# Reviewing a minibinder interface on shikimate kinase

The binder covers a stretch of bacterial shikimate kinase built mostly from helices and the loops between them. Nonpolar patches on this surface lie among charged side chains, many of them arginines. The binder is a 69-residue miniprotein with three helices.

Target sequence: MAKQNIILTGFMGTGKTTVGKLLAAHLGYDFVDTDHLIEVRSGQSIPEIFREKGEAAFREMEAALACELAEKKALVISTGGRMMLDPANAKALGRTGTVFCLMATPEEILERVSRDTHIRPLLEAPDPIERIVGLMRQREEGYGRFPRLMTSGKTPAQVMADLLRMLSSEKA

Starting binder: QFRNFGSREGQADAFAQLEKEGSDPEAFYAAFLKMVRVIKDKEKLEYVFDLFEFVFDRLEQKEEELRQR

Backbone model:
Amino acid sequence: MAKQNIILTGFMGTGKTTVGKLLAAHLGYDFVDTDHLIEVRSGQSIPEIFREKGEAAFREMEAALACELAEKKALVISTGGRMMLDPANAKALGRTGTVFCLMATPEEILERVSRDTHIRPLLEAPDPIERIVGLMRQREEGYGRFPRLMTSGKTPAQVMADLLRMLSSEKA
Amino acid sequence: QFRNFGSREGQADAFAQLEKEGSDPEAFYAAFLKMVRVIKDKEKLEYVFDLFEFVFDRLEQKEEELRQR
Repeated sequence: MAKQNIILTGFMGTGKTTVGKLLAAHLGYDFVDTDHLIEVRSGQSIPEIFREKGEAAFREMEAALACELAEKKALVISTGGRMMLDPANAKALGRTGTVFCLMATPEEILERVSRDTHIRPLLEAPDPIERIVGLMRQREEGYGRFPRLMTSGKTPAQVMADLLRMLSSEKA
Repeated sequence: QFRNFGSREGQADAFAQLEKEGSDPEAFYAAFLKMVRVIKDKEKLEYVFDLFEFVFDRLEQKEEELRQR
């Protein structure tokens, strides 16, 4: 590999953390989840940070962490969904890491949200499904700068195997 | 105190309070869906989506652990 780190970004529900842990174990790398690390260091959950310090403070923590992690090696880094949409963060982590964007379908997210019958009436209003799909499409447009891997219908082990093949292709 | 799902503070407070209470996943999903229904501004919806995304994977991971019984 030409680069010293691997960055997993992309949609919620793609198993970035589970896949990232498997990949790190396979390569003998350490694993970092950026959201988890920020929570540990601040002593607050991310919703608490947003409530008490605001979104801008959280984004500053992400940016500082991107610069810090870019100087390390042999890491698999799982990021939050917006972290790599910031051009400065993408530049910092992309300088020393290979970035992959894990993708899921809106249907997978909606299925997980809708399993409880108490929630179904909320989904039956005219616009909630369309609005959620719109949010996911908008997020997907921002990911277009990274190699993407669909995770639908795959186990974490299968997703890891696909990532390993993509990493091998980059060396060639 | 009153809660306003239309404001950034109310949105963040709702998720933070649900976490503090140890609420079941469906409470988070219901809060998210109620916010999506009342918020019209695209930027505010993106803020809510970002907040929800942070908890979604944790909720799914916990759900997966329960399935392994």

Every structure and binding effect described here comes from computation, and none has been measured. Each round makes one substitution in the binder and compares the result with the running best, which is initially the starting design.

## The third helix and the end of the second

Round 1 tries L51M, which is predicted to bind worse. In the binder's third helix, L51 rests against the target's F50. Methionine keeps that contact and also reaches the target's P47, but the binder's L33 and K34 lose touch with target L122. The compact, branched leucine may seat this helix better than a flexible methionine does.

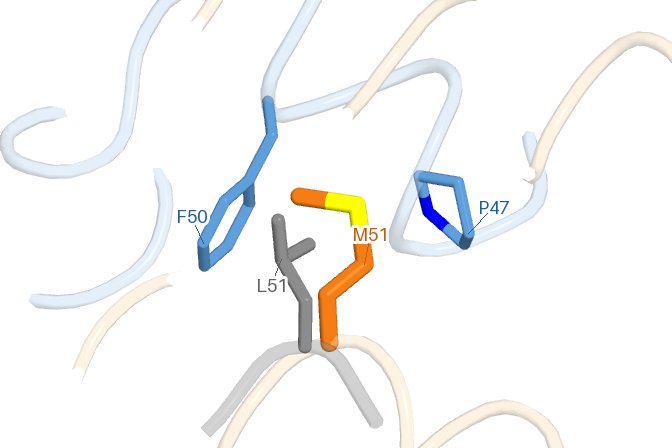
L51M beside the target's P47 and F50, with the old side chain in gray, the new one in orange and target residues in blue. Only one of the repeated predictions is pictured each time, with dashes for its possible hydrogen bonds; the text counts only contacts that most of the models share.

Round 2 brings R37E, and predicted affinity is about the same. R37, late in the second helix, lies against the target's L122 and P128, while glutamate only grazes these and target R131. Neither the arginine's charge nor its contacts seem essential. The starting design remains the running best.

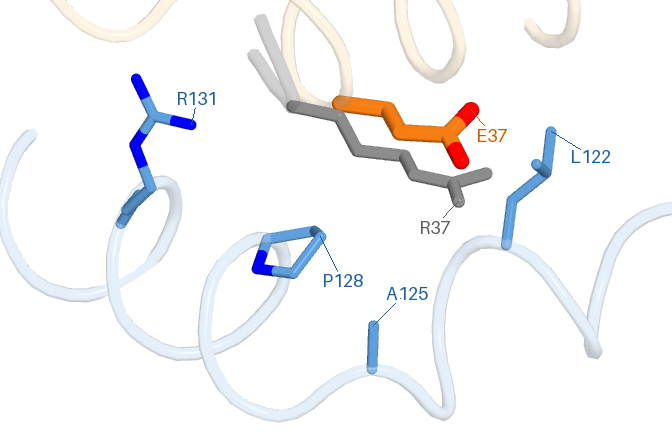
R37E with the target's L122, A125, P128 and R131.

In round 3, F56L is expected to reduce affinity sharply. The phenylalanine, in the third helix, spans the target's M12, G13, I109, R112 and V113, whereas leucine reaches only M12 and V113. Since both side chains are hydrophobic, the loss suggests that this site needs the breadth of an aromatic ring.

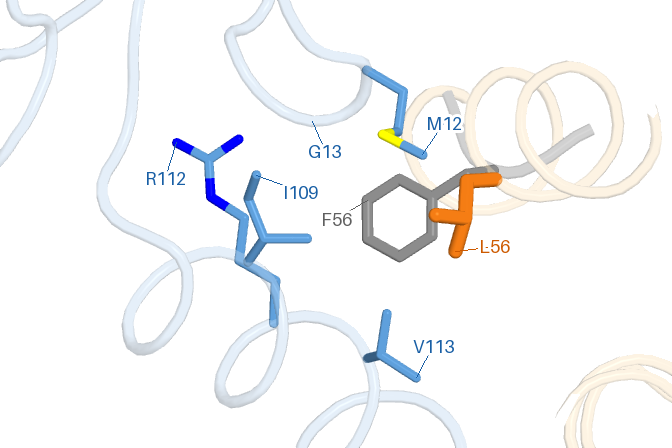
F56L among the target's M12, G13, I109, R112 and V113.

L51E, in round 4, scores far below the running best. The variant cannot be placed reliably on the target, so its contacts are unknown. A plausible cause is the cost of burying a carboxylate where leucine meets the target's F50. Methionine, which stays nonpolar, incurs a smaller predicted loss.

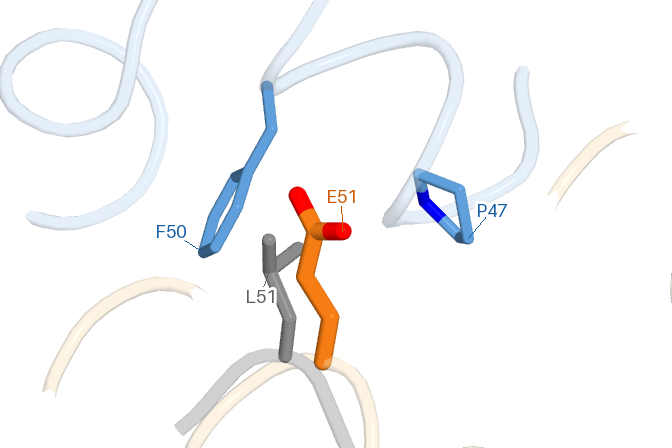
L51E near the target's P47 and F50.

## Around the target's V113, and the first helix

Round 5 makes Y29F, a predicted gain. In the second helix, tyrosine touches the target's V113 and I119, while phenylalanine lies against L110, V113 and S114. Nearby, the binder's P25 meets target R115, and its E26 is no longer close to the similarly charged target D116. Removing the hydroxyl may let the ring settle into a more nonpolar spot. Y29F is carried forward in the new running best.

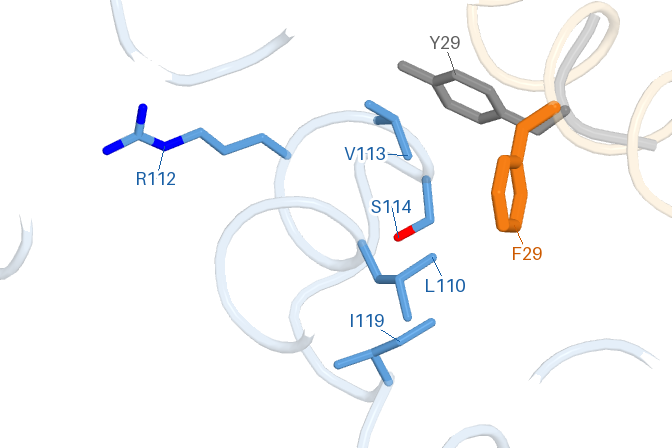
Y29F with the target's L110, R112, V113, S114 and I119.

With E9F in round 6, predicted affinity is much lower. Neither side chain at this first-helix position makes lasting contact with the target. Farther away, the binder's F29 trades target S114 for T117 and I119, and its P25 leaves target R115. These shifts do not readily explain so large a loss, which may arise within the binder itself.

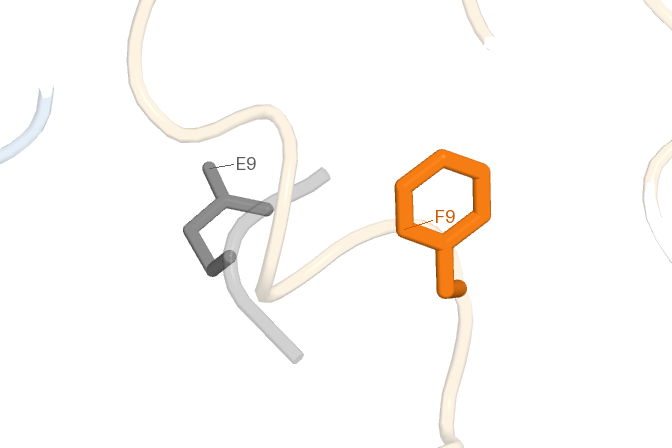
E9F, shown with the old binder superimposed on the new pose and no target residue near enough to draw.

Round 7 tests F52W, which scores below the running best. Both rings contact the target's M12 and V113 from the third helix, so the larger indole finds no new partner. The binder's E46 also loses contact with target L135. The space may already be filled by phenylalanine, though the contacts alone do not establish this.

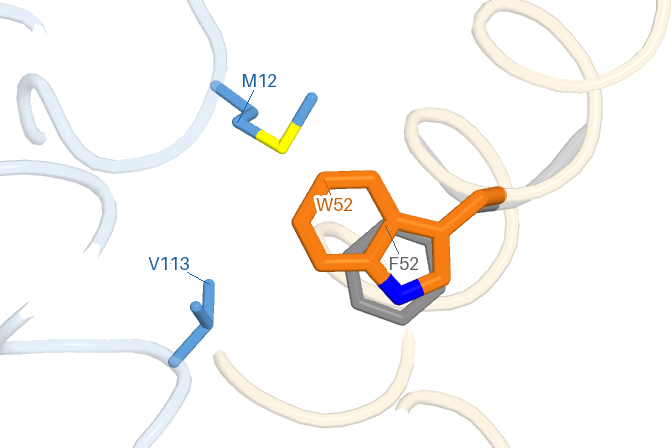
F52W next to the target's M12 and V113.

In round 8, F56Y is predicted to bind better. Tyrosine keeps the contacts that phenylalanine now makes, with the target's M12, R112 and V113. Elsewhere, the binder's F49 gains target F11 and I132, and its Q61 reaches target T17. No hydrogen bond appears for the new hydroxyl, so the benefit may come from a subtle reseating of the third helix. The running best now carries Y29F and F56Y.

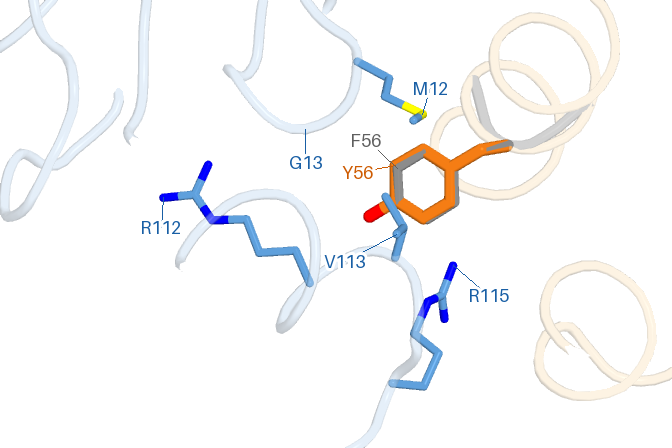
F56Y with the target's M12, G13, R112, V113 and R115.

## The N-terminal loop and the helix starts

Round 9 introduces F5Y, which scores about level with the running best. This loop position has no persistent partner on the target with either ring, so an added hydroxyl has little to act on. The binder's Q61 loses target T17 at no evident cost. The substitution is not kept.

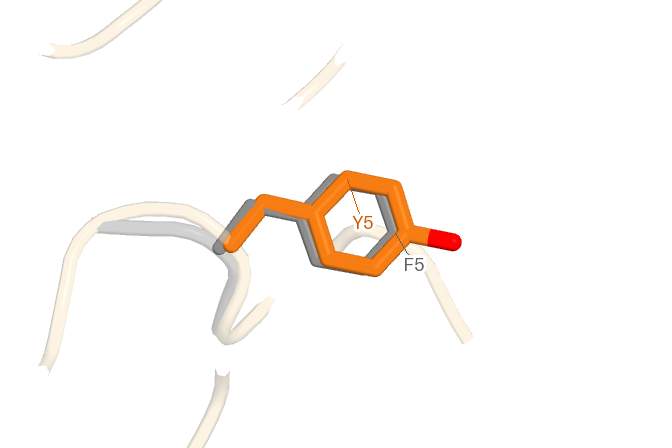
F5Y, with no target residue close enough to be shown.

E46P, in round 10, leaves predicted affinity essentially unchanged. Near the start of the third helix, E46 forms a salt bridge with the target's R82 and touches L135, and proline retains only the L135 contact. Proline is often tolerated in a helix's first turn, and new contacts from binder L33 to target P128 and binder V36 to target R131 may offset the lost bridge. The running best keeps E46.

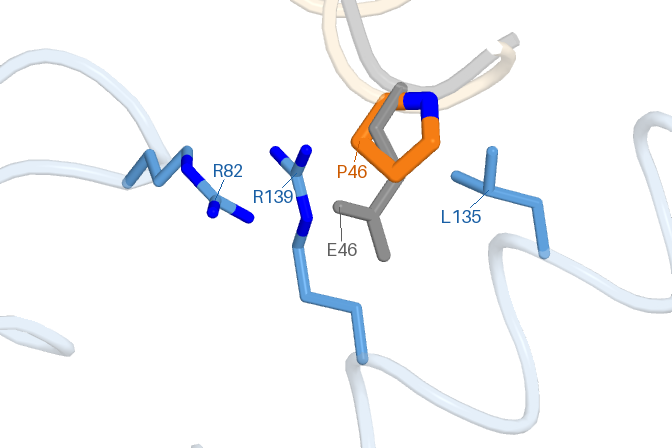
E46P beside the target's R82, L135 and R139.

Round 11 gives a predicted loss with E26G. Early in the second helix, the glutamate lies along the target's R115, while glycine merely brushes T117. Glycine gives up that side-chain contact and also tends to destabilize helices, and either effect could be responsible.

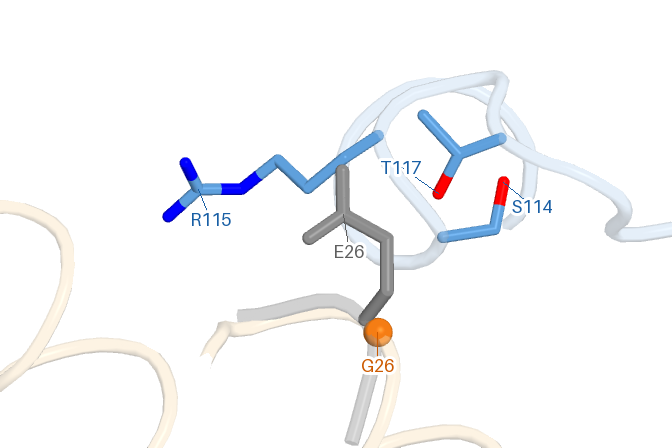
E26G with the target's S114, R115 and T117.

L45K, in round 12, is expected to reduce affinity. At the start of the third helix, leucine sits against the target's R131 and L135. Lysine still touches L135 but brings a positive charge near R131. The binder's backbone hydrogen bond to R131 moves from I39 to R37, and its F49 loses target I132. Charge repulsion and poorer nonpolar packing probably both contribute.

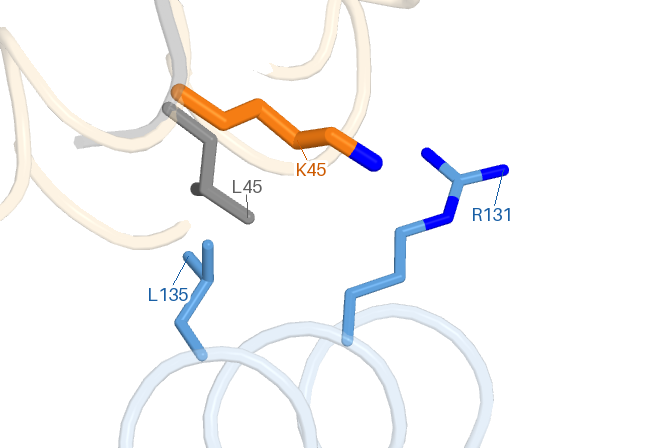
L45K facing the target's R131 and L135.

## Near the target's G13 and R115

In round 13, E60I is predicted to bind worse. In the running best, this third-helix glutamate only skims the target's G13, and isoleucine makes similarly faint contact with R115. Such marginal contacts do not account for the loss.

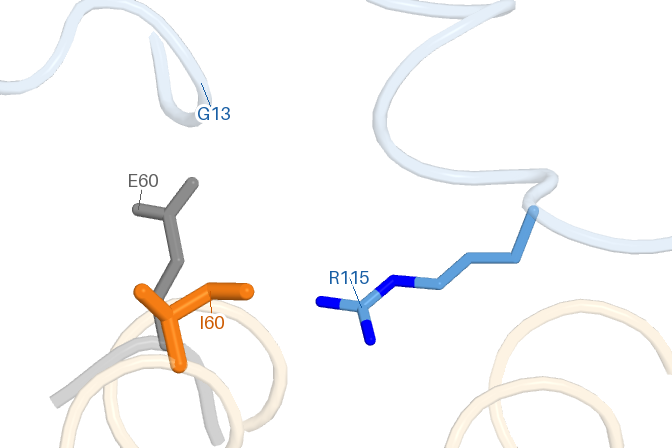
E60I with the target's G13 and R115.

Round 14 makes Y56D, a large predicted loss. Aspartate keeps the target's V113 and forms a salt bridge with R115, but gives up M12 and R112. The contacts from binder F49 to target I132 and binder Q61 to target T17 also disappear. Together with the leucine result, this suggests that the ring's broad surface is hard to replace, even with a complementary charge.

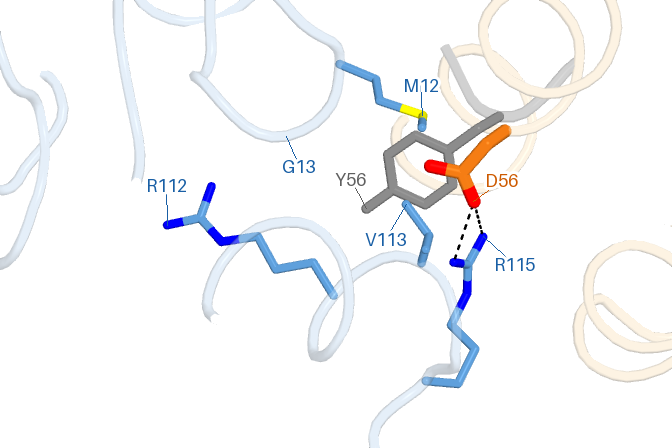
Y56D among the target's M12, G13, R112, V113 and R115.

Predicted affinity is lower with E60S in round 15. Serine has only a glancing contact with the target's D116, in place of glutamate's with G13. The binder's P25 and E26 leave target R115, and its F29 moves from target S114 to T117. Because isoleucine and serine both fall short, glutamate may help through its helix propensity or through longer-range attraction to the target's R112 and R115.

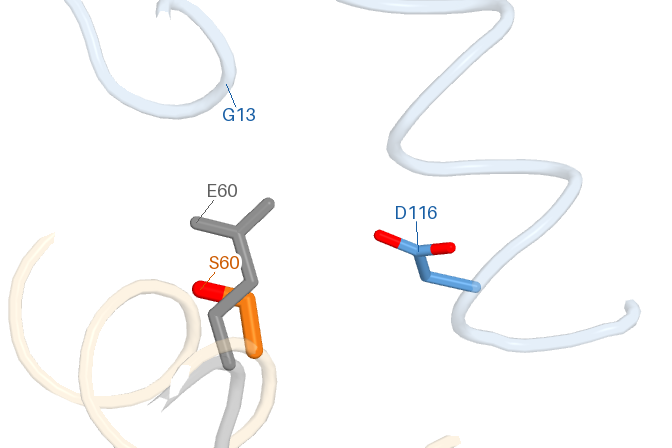
E60S with the target's G13 and D116.

## What the target wants from a binder

The best design overall carries Y29F and F56Y. It scores far above the starting design, and its interface is predicted with confidence.

Best binder: QFRNFGSREGQADAFAQLEKEGSDPEAFFAAFLKMVRVIKDKEKLEYVFDLFEFVYDRLEQKEEELRQR

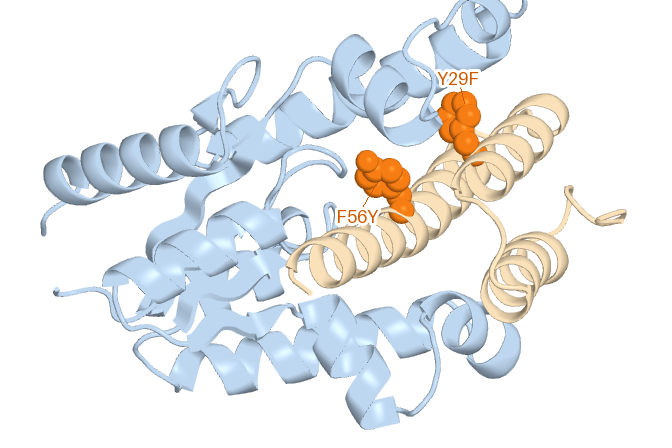
The whole complex, with the target in pale blue, the binder in pale orange and the side chains changed from the start as orange spheres.

The predictions favor aromatic side chains around the target's M12 and V113: tyrosine at binder position 56, phenylalanine over tryptophan at 52, and phenylalanine over tyrosine at 29. They also favor leucine at 51, against target P47 and F50, and at 45, against target R131 and L135.

Other positions carry much of the modelled interface but are untested by substitution. The binder's F49 meets a nonpolar patch that includes target M12, I132 and M136, and its F54 meets target I46, F50 and F58. Binder D50 pairs with target R59, R82 and R139, and binder E53 also pairs with R139.

The predictions argue against replacing the ring at binder position 56 with a smaller side chain, and against acid at 51 or lysine at 45. They favor keeping the binder's glutamates at 9, 26 and 60, even where direct contact is sparse or absent. Binder positions 5, 37 and 46 each tolerate the one substitution tried, with no predicted gain.